The target is a Rap1a immunity protein domain-containing protein from Cohaesibacter.

Target sequence: MLYAIALLFWLFHGEPSVAFEPKGFTGEKFLGACLSDDPLQQRACNDYFSAVIQSYKMGGGVVYVQTHARIEDEKERSRAIWEALQVCHGAAFNPKEAQSDVIKHLQQNPSMQRSSADLMIIVSLMEMFPCN

Starting minibinder: SDDDLFDLSSEKFIEEFGENAKKGVLFFMVLAILNAKTEKERKSAEKALRDFLKETGDEEIDDYAVEAYEVLKARKKKRKKKKQ

Every structure and binding outcome here is computed, not measured.

## Variant 1: Glu67Lys

The starting design is the first baseline. Its Glu67, in helix 3, lies against target Phe20, Pro22 and Leu119 and hydrogen-bonds to the side chain and backbone of target Ser116.

The Glu67Lys variant is predicted to lose affinity and is dropped. Lysine retains only Leu119, and the binder moves, losing contacts with the target's N-terminal stretch. An ammonium group cannot accept hydrogen bonds as a carboxylate does, which probably costs the Ser116 anchor.

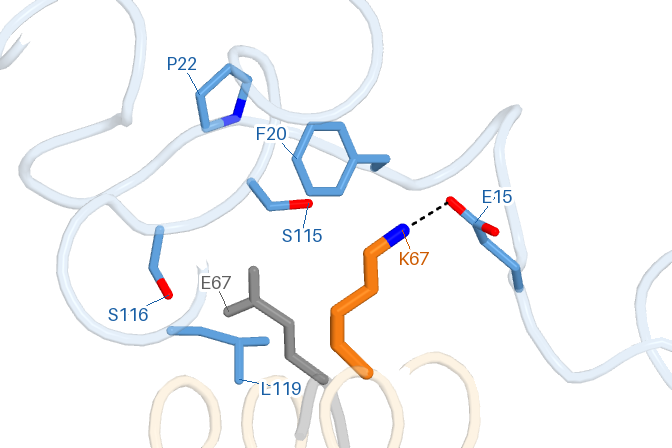
Glu67Lys near target Phe20, Pro22, Ser116 and Leu119, with the old side chain gray, the new one orange and target residues blue. In every panel, a dashed line is a polar contact in that particular model; the description keeps to bonds found in a majority of the models.

## Variant 2: Glu67Ala + Tyr69Val

Glu67 is changed together with Tyr69, which rests on target Leu11.

Carrying both mutations, the binder is probably weaker than the baseline, which stays. Ala67 only grazes target Leu119, Val69 has no lasting partner, and the binder repositions. The missing Ser116 bonds are a plausible cause, though losing the tyrosine may also count.

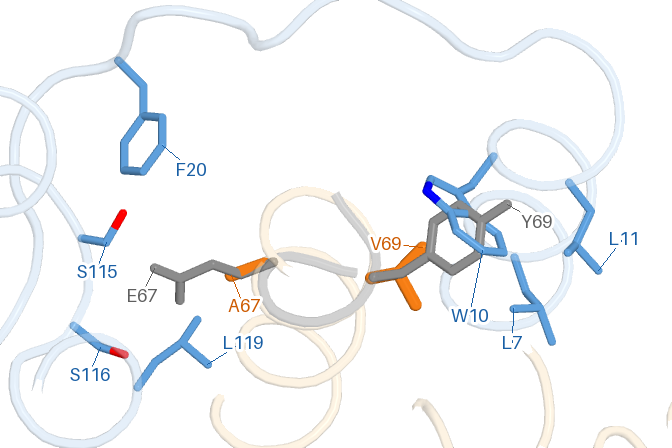
Glu67Ala + Tyr69Val near target Leu11, Phe20, Ser116 and Leu119.

## Variant 3: Lys23Leu + Glu67Gln

Binder Lys23, in helix 1, leans on target Tyr56 and forms a salt bridge with target Asp118. Glu67 holds target Ser116.

These mutations may render the binder less potent, by prediction, and are discarded. In an altered orientation, Leu23 keeps Tyr56 but loses Asp118, while Gln67 bonds to the Ser116 backbone but not its hydroxyl. Either polar loss could be responsible.

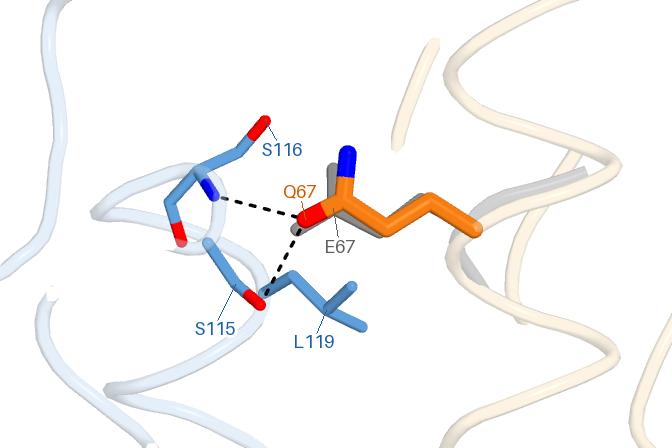
Glu67Gln near target Ser115, Ser116 and Leu119, with the old binder overlaid on the new pose.

## Variant 4: Asn20Leu

Binder Asn20, in helix 1, touches only target Tyr56.

Binding is evaluated for Asn20Leu, which is predicted to help, so this becomes the baseline. Leucine meets target Ala51, Val52, Ser55 and Asp118. It likely covers this partly nonpolar patch better than a small amide does, outweighing contacts lost elsewhere, including that of binder Tyr64 against the target Tyr56 ring.

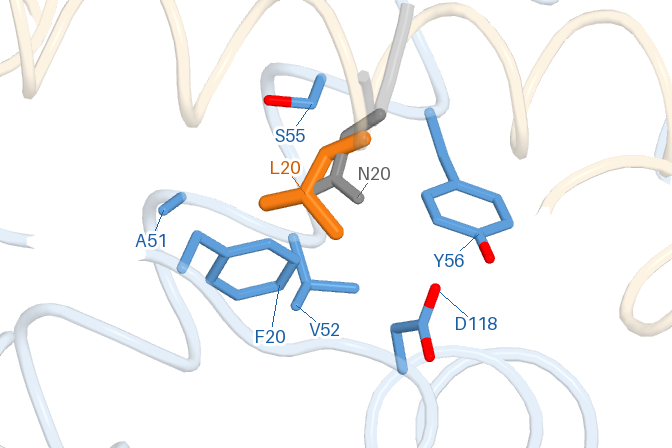
Asn20Leu near target Ala51, Val52, Ser55, Tyr56 and Asp118, with the old binder overlaid.

## Variant 5: Ser1Gln + Lys12Met

Neither Ser1, at the binder's N-terminus, nor Lys12, in helix 1, has a persistent partner on the target.

The variant is expected to keep roughly the baseline's affinity and is not adopted. The binder moves, but both new side chains remain unengaged, which probably explains the indifference.

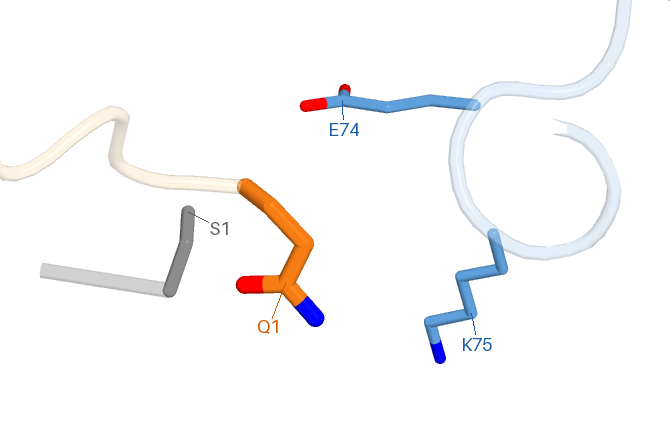
Ser1Gln near target Glu74 and Lys75, with the old binder overlaid.

## Variant 6: Phe6Leu + Asp7Gly + Phe17Leu + Ala32Arg

Binder Phe6 and Asp7 lie in the N-terminal loop, Phe17 and Ala32 in helix 1. Only Phe17 has a stable contact, with target Ala51.

Carrying these mutations, the binder is predicted to be stronger, and all four enter the baseline. Leu6 reaches target Gln41, while Gly7 stays free. Leu17 brushes target Ala51 and Ser55, and Arg32 brushes target Val63 and Thr67. These modest contacts do not clearly explain the gain, and no single mutation can be credited.

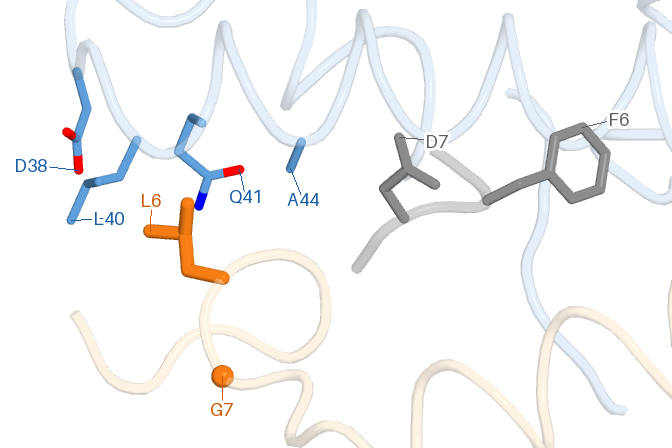
Phe6Leu + Asp7Gly near target Asp38, Leu40, Gln41 and Ala44, with the old binder overlaid.

## Variant 7: Leu31Phe + Glu70Ala

Binder Leu31, in helix 1, sits against target Leu85 and Gln86. Glu70, in helix 3, skims target Trp10 and Pro16.

The pair may render the binder less potent, according to the prediction, and is rejected. Phe31 trades Gln86 for target Met126, and Ala70 disengages. Binder Phe28 exchanges target Ala84 for Ile81, and binder Arg75 loses its hydrogen bond to the Met126 backbone. The larger ring may disturb its neighbors, though its effect is not isolated.

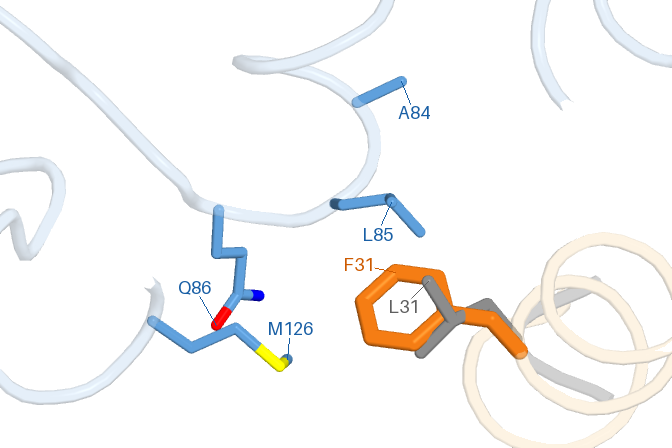
Leu31Phe near target Ala84, Leu85, Gln86 and Met126.

## Variant 8: Asp62Ile

Binder Asp62, in helix 3, now rests against target Tyr3.

Modelled binding for Asp62Ile is neither helped nor hurt, so the baseline stands. Isoleucine finds no regular partner, and contacts elsewhere are both gained and lost. The Tyr3 contact appears dispensable.

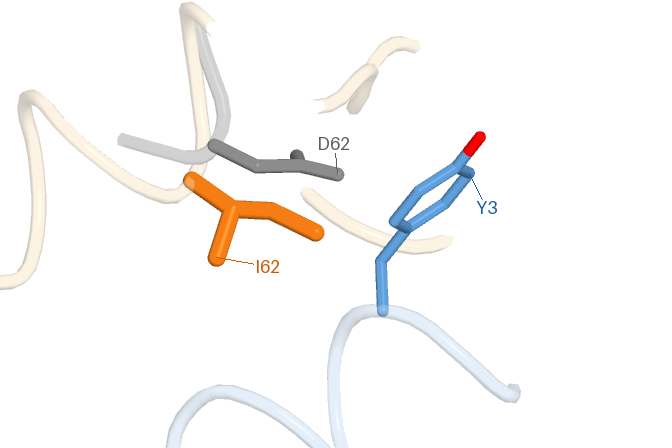
Asp62Ile near target Tyr3.

## Variant 9: Asp3Phe + Lys23His

Asp3, in the binder's N-terminal loop, grazes target Gln41. Binder Lys23 still leans on target Tyr56, but in this baseline lacks its salt bridge to Asp118.

The variant is predicted to gain affinity, and both mutations are kept. The binder resettles with Phe3 unengaged, while His23 retains Tyr56 and hydrogen-bonds to Asp118. Imidazole offers both a flat face for the tyrosine and a donor for the carboxylate, which Leu23 could not. That is a likely explanation, although Phe3 may contribute indirectly.

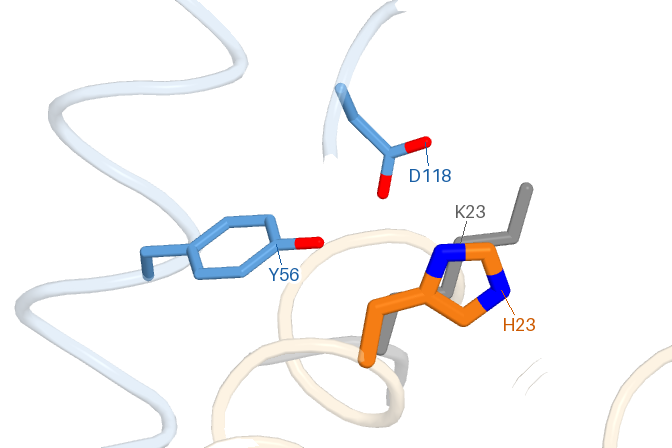
Lys23His near target Tyr56 and Asp118.

## Variant 10: Leu17Val + Val66Ile

Binder Leu17 now touches target Met58, and Val66, in helix 3, touches target Leu8, Leu11 and Phe20.

Carrying both mutations, the binder is probably little different in affinity, and neither is kept. With the binder displaced, Val17 only skims target Ala51 and Ile66 holds nothing consistently. The old contacts seem to contribute little.

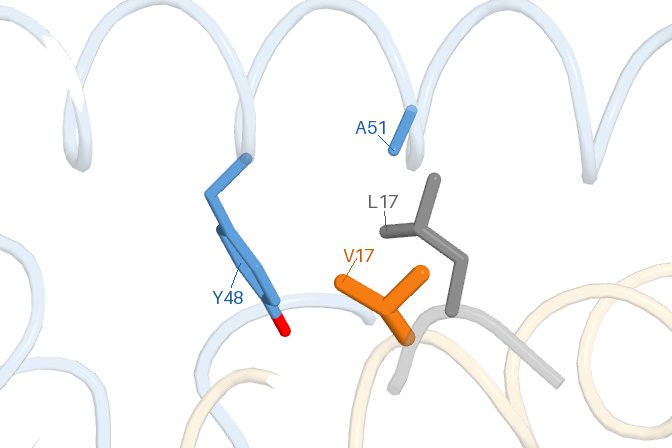
Leu17Val near target Tyr48 and Ala51, with the old binder overlaid.

## Variant 11: Phe3Trp + Glu46Gln

Binder Phe3 has no stable partner, and Glu46, in helix 2, lightly touches target Phe12.

These mutations may leave the binder equally potent, as computed, so the baseline remains. Trp3 grazes target Asp47, and Gln46 still grazes Phe12. The binder adjusts and its Leu6 gains target Phe25 and Ala44, but such peripheral contacts apparently add little.

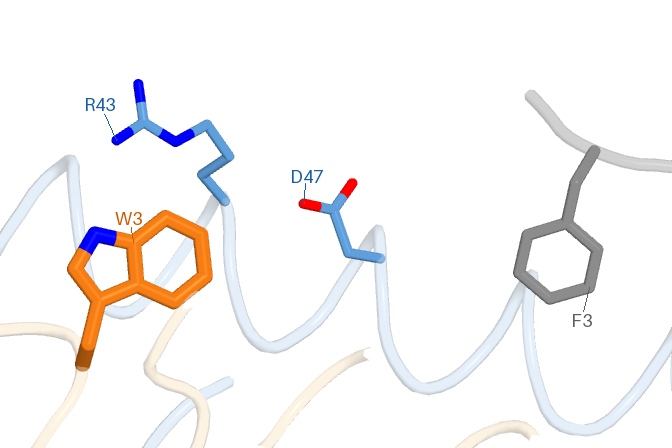
Phe3Trp near target Arg43 and Asp47, with the old binder overlaid.

## Variant 12: Leu20Lys + Ala21Lys

Binder Leu20 covers target Ala51, Val52 and Asp118, while Ala21 brushes target Ser55 and Gly59.

Binding is evaluated for the two lysines, which are predicted to make little difference and are not retained. In a changed orientation, Lys20 lies against target Tyr48 and Asp118, and Lys21 against target Met58. Lysine's long hydrocarbon stem may partly stand in for leucine, or Lys21 may offset a loss.

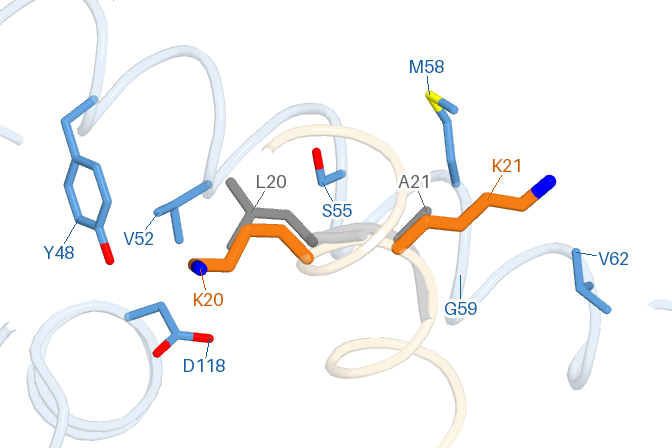
Leu20Lys + Ala21Lys near target Tyr48, Val52, Met58 and Asp118.

## Variant 13: Ser1Gly + Leu20Phe + Glu46Phe + Arg75Met

Binder Ser1 is free, Leu20 covers the target's Ala51 patch, and Glu46 skims target Phe12. Arg75, in helix 3, lies on target Met126, hydrogen-bonds to its backbone and pairs with target Glu127.

The variant is predicted to lose affinity and is dropped. Gly1 stays free, Phe20 adds target Tyr48 and Ser55, and Phe46 settles on Phe12. Met75 touches target Val123 and Met126 but forms neither polar link, and binder Glu67 and Ala68 lose packing against target Ser116 and Leu119. Added nonpolar contact may fail to repay a loosened helix 3, though the mutations cannot be separated.

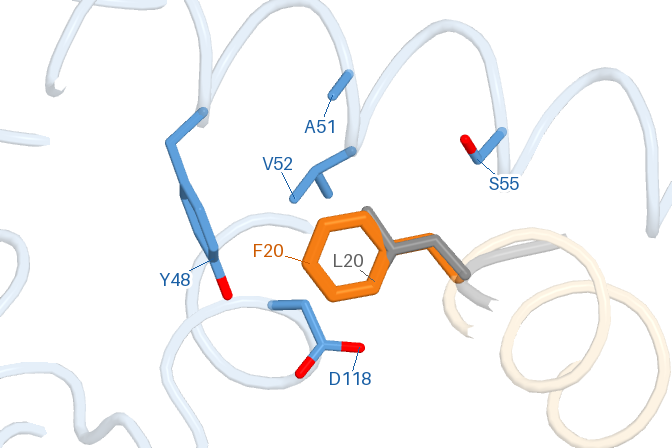
Leu20Phe near target Tyr48, Ala51, Val52, Ser55 and Asp118.

## Variant 14: Val66Glu

Binder Val66 sits among target Leu8, Leu11 and Phe20.

Carrying Val66Glu, the binder is expected to bind about as well as the baseline, which stays. Glutamate leaves those nonpolar neighbors, and the repositioned binder gains a salt bridge between its Asp2 and target Arg43. This may compensate, but Ile66 also gave up those neighbors without apparent cost, suggesting an undemanding position.

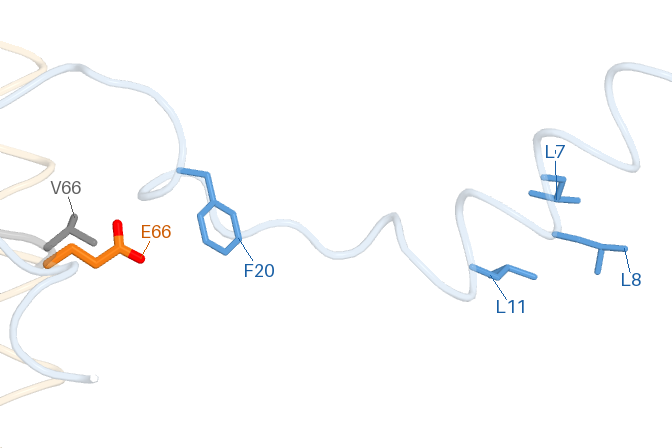
Val66Glu near target Leu7, Leu8, Leu11 and Phe20.

## Variant 15: Leu5Lys + Phe13Tyr

Leu5, in the binder's N-terminal loop, touches target Gly61. Phe13, in helix 1, no longer engages the target.

The mutations may leave predicted potency about unchanged, and they are set aside. Neither new residue finds a lasting partner, so the Gly61 contact probably matters little.

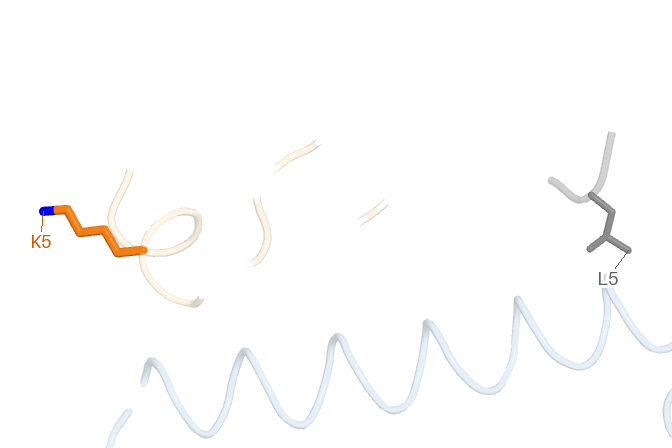
Leu5Lys with the old binder overlaid and no target residue close enough to draw.

## Variant 16: Phe27Tyr + Lys54Met + Val66Arg + Glu67Leu

Binder Phe27, in helix 1, nestles among target Tyr56, Leu85, Leu119, Ile122 and Met126. Lys54, in helix 2, is free, Val66 touches target Leu8, Leu11 and Phe20, and Glu67 bonds to target Ser116.

Binding is evaluated for this set, which is predicted to hurt it severely and is rejected. The binder moves: Tyr27 loses Met126, Met54 stays free, Arg66 meets target Leu7, Trp10 and Phe20, and Leu67 keeps only Leu119. Losing the Ser116 bonds fits the earlier results at position 67. A hydroxyl in the nonpolar pocket might add to the cost, but this is not tested alone.

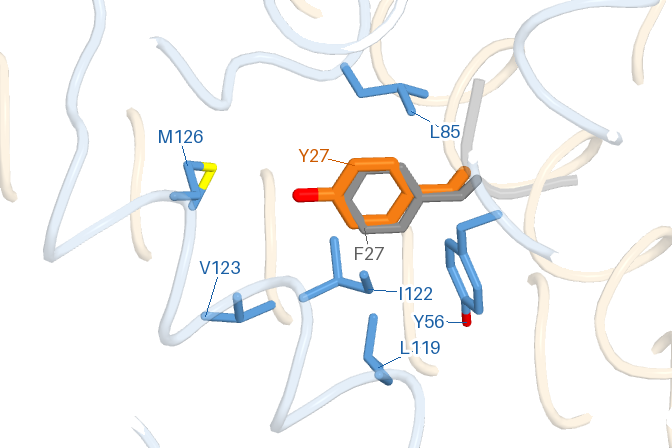
Phe27Tyr near target Tyr56, Leu85, Leu119, Ile122 and Met126.

## Variant 17: Leu26Ala + Phe28Leu

In the binder's helix 1, Leu26 has no regular partner, while Phe28 lies across target Gly60, Val63, Tyr64, Ala84 and Leu85.

The variant is predicted to gain affinity and becomes the baseline. Ala26 remains free, and Leu28 keeps all those neighbors except Tyr64. The binder reseats, with its Arg32 now resting on Val63 and hydrogen-bonding to target Thr67. Smaller side chains may let the helix fit better, though the credit cannot be divided.

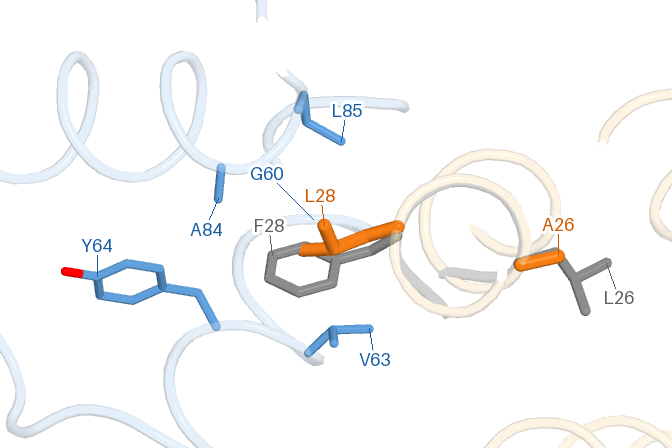
Leu26Ala + Phe28Leu near target Gly60, Val63, Tyr64, Ala84 and Leu85.

## Variant 18: Glu16Phe + Phe27His

Binder Glu16, in helix 1, is unengaged, and Phe27 fills the pocket between target Tyr56 and Met126.

Carrying both mutations, the binder is probably about as strong as the baseline, and neither is kept. In a slightly different set of contacts, the repositioned His27 retains target Tyr56, Leu85 and Ile122 but loses Leu119 and Met126, while Phe16 reaches target Tyr48. That addition may offset a less filled pocket, or the pocket may tolerate a smaller polar ring.

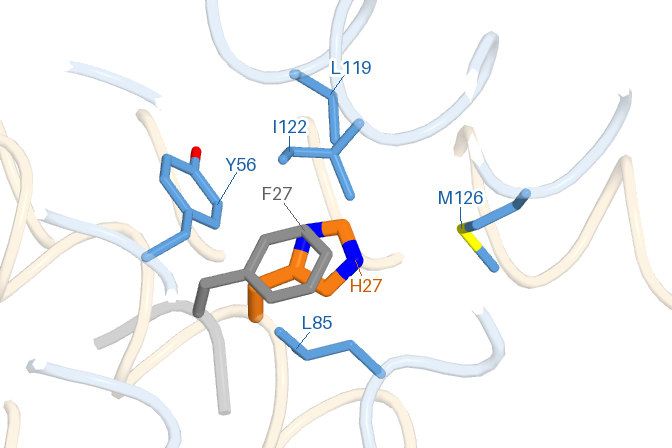
Phe27His near target Tyr56, Leu85, Leu119, Ile122 and Met126.

## The final design

Variant 17 is the best overall, predicted to bind far better than the start, with a confidently modelled interface. It carries Asp3Phe + Phe6Leu + Asp7Gly + Phe17Leu + Asn20Leu + Lys23His + Leu26Ala + Phe28Leu + Ala32Arg.

Final sequence: SDFDLLGLSSEKFIEELGELAKHGVAFLMVLRILNAKTEKERKSAEKALRDFLKETGDEEIDDYAVEAYEVLKARKKKRKKKKQ

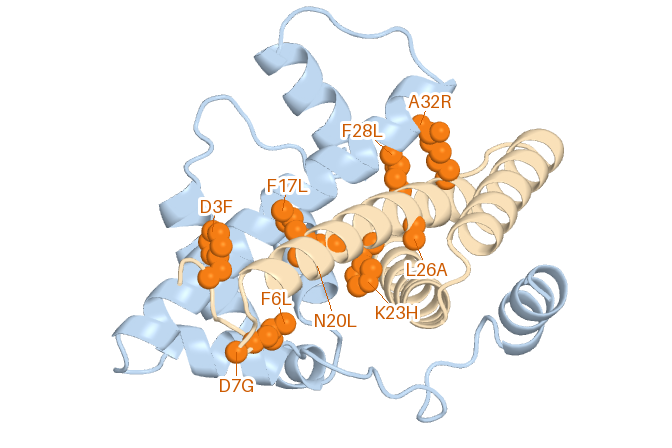
The final complex, with the target pale blue, the binder pale orange and side chains that differ from the start as orange spheres.

The predictions favor a nonpolar core with polar anchors, supplied by binder helices 1 and 3. In helix 1, they favor leucine at 20 over target Ala51 and Val52, a ring such as phenylalanine at 27 between target Tyr56 and Met126, and leucines at 28 and 31 against target Leu85. Histidine at 23 and arginine at 32 supply hydrogen bonds to target Asp118 and Thr67, though neither is tested alone.

In helix 3, the clearest preference is glutamate at 67, bonded to target Ser116: every variant replacing it is predicted to bind more weakly. Binder Tyr64 bonds to target Tyr56, Ala68, Val71 and Leu72 cover target Leu119, Met120 and Met126, and Arg75 pairs with target Glu127.

The predictions discourage removing the polar groups at binder positions 23, 67 and 75 and, more tentatively, adding bulk at 20, 27 or 31. They show little to gain at 62 or 66, so effort is better spent fitting the core while preserving its polar anchors.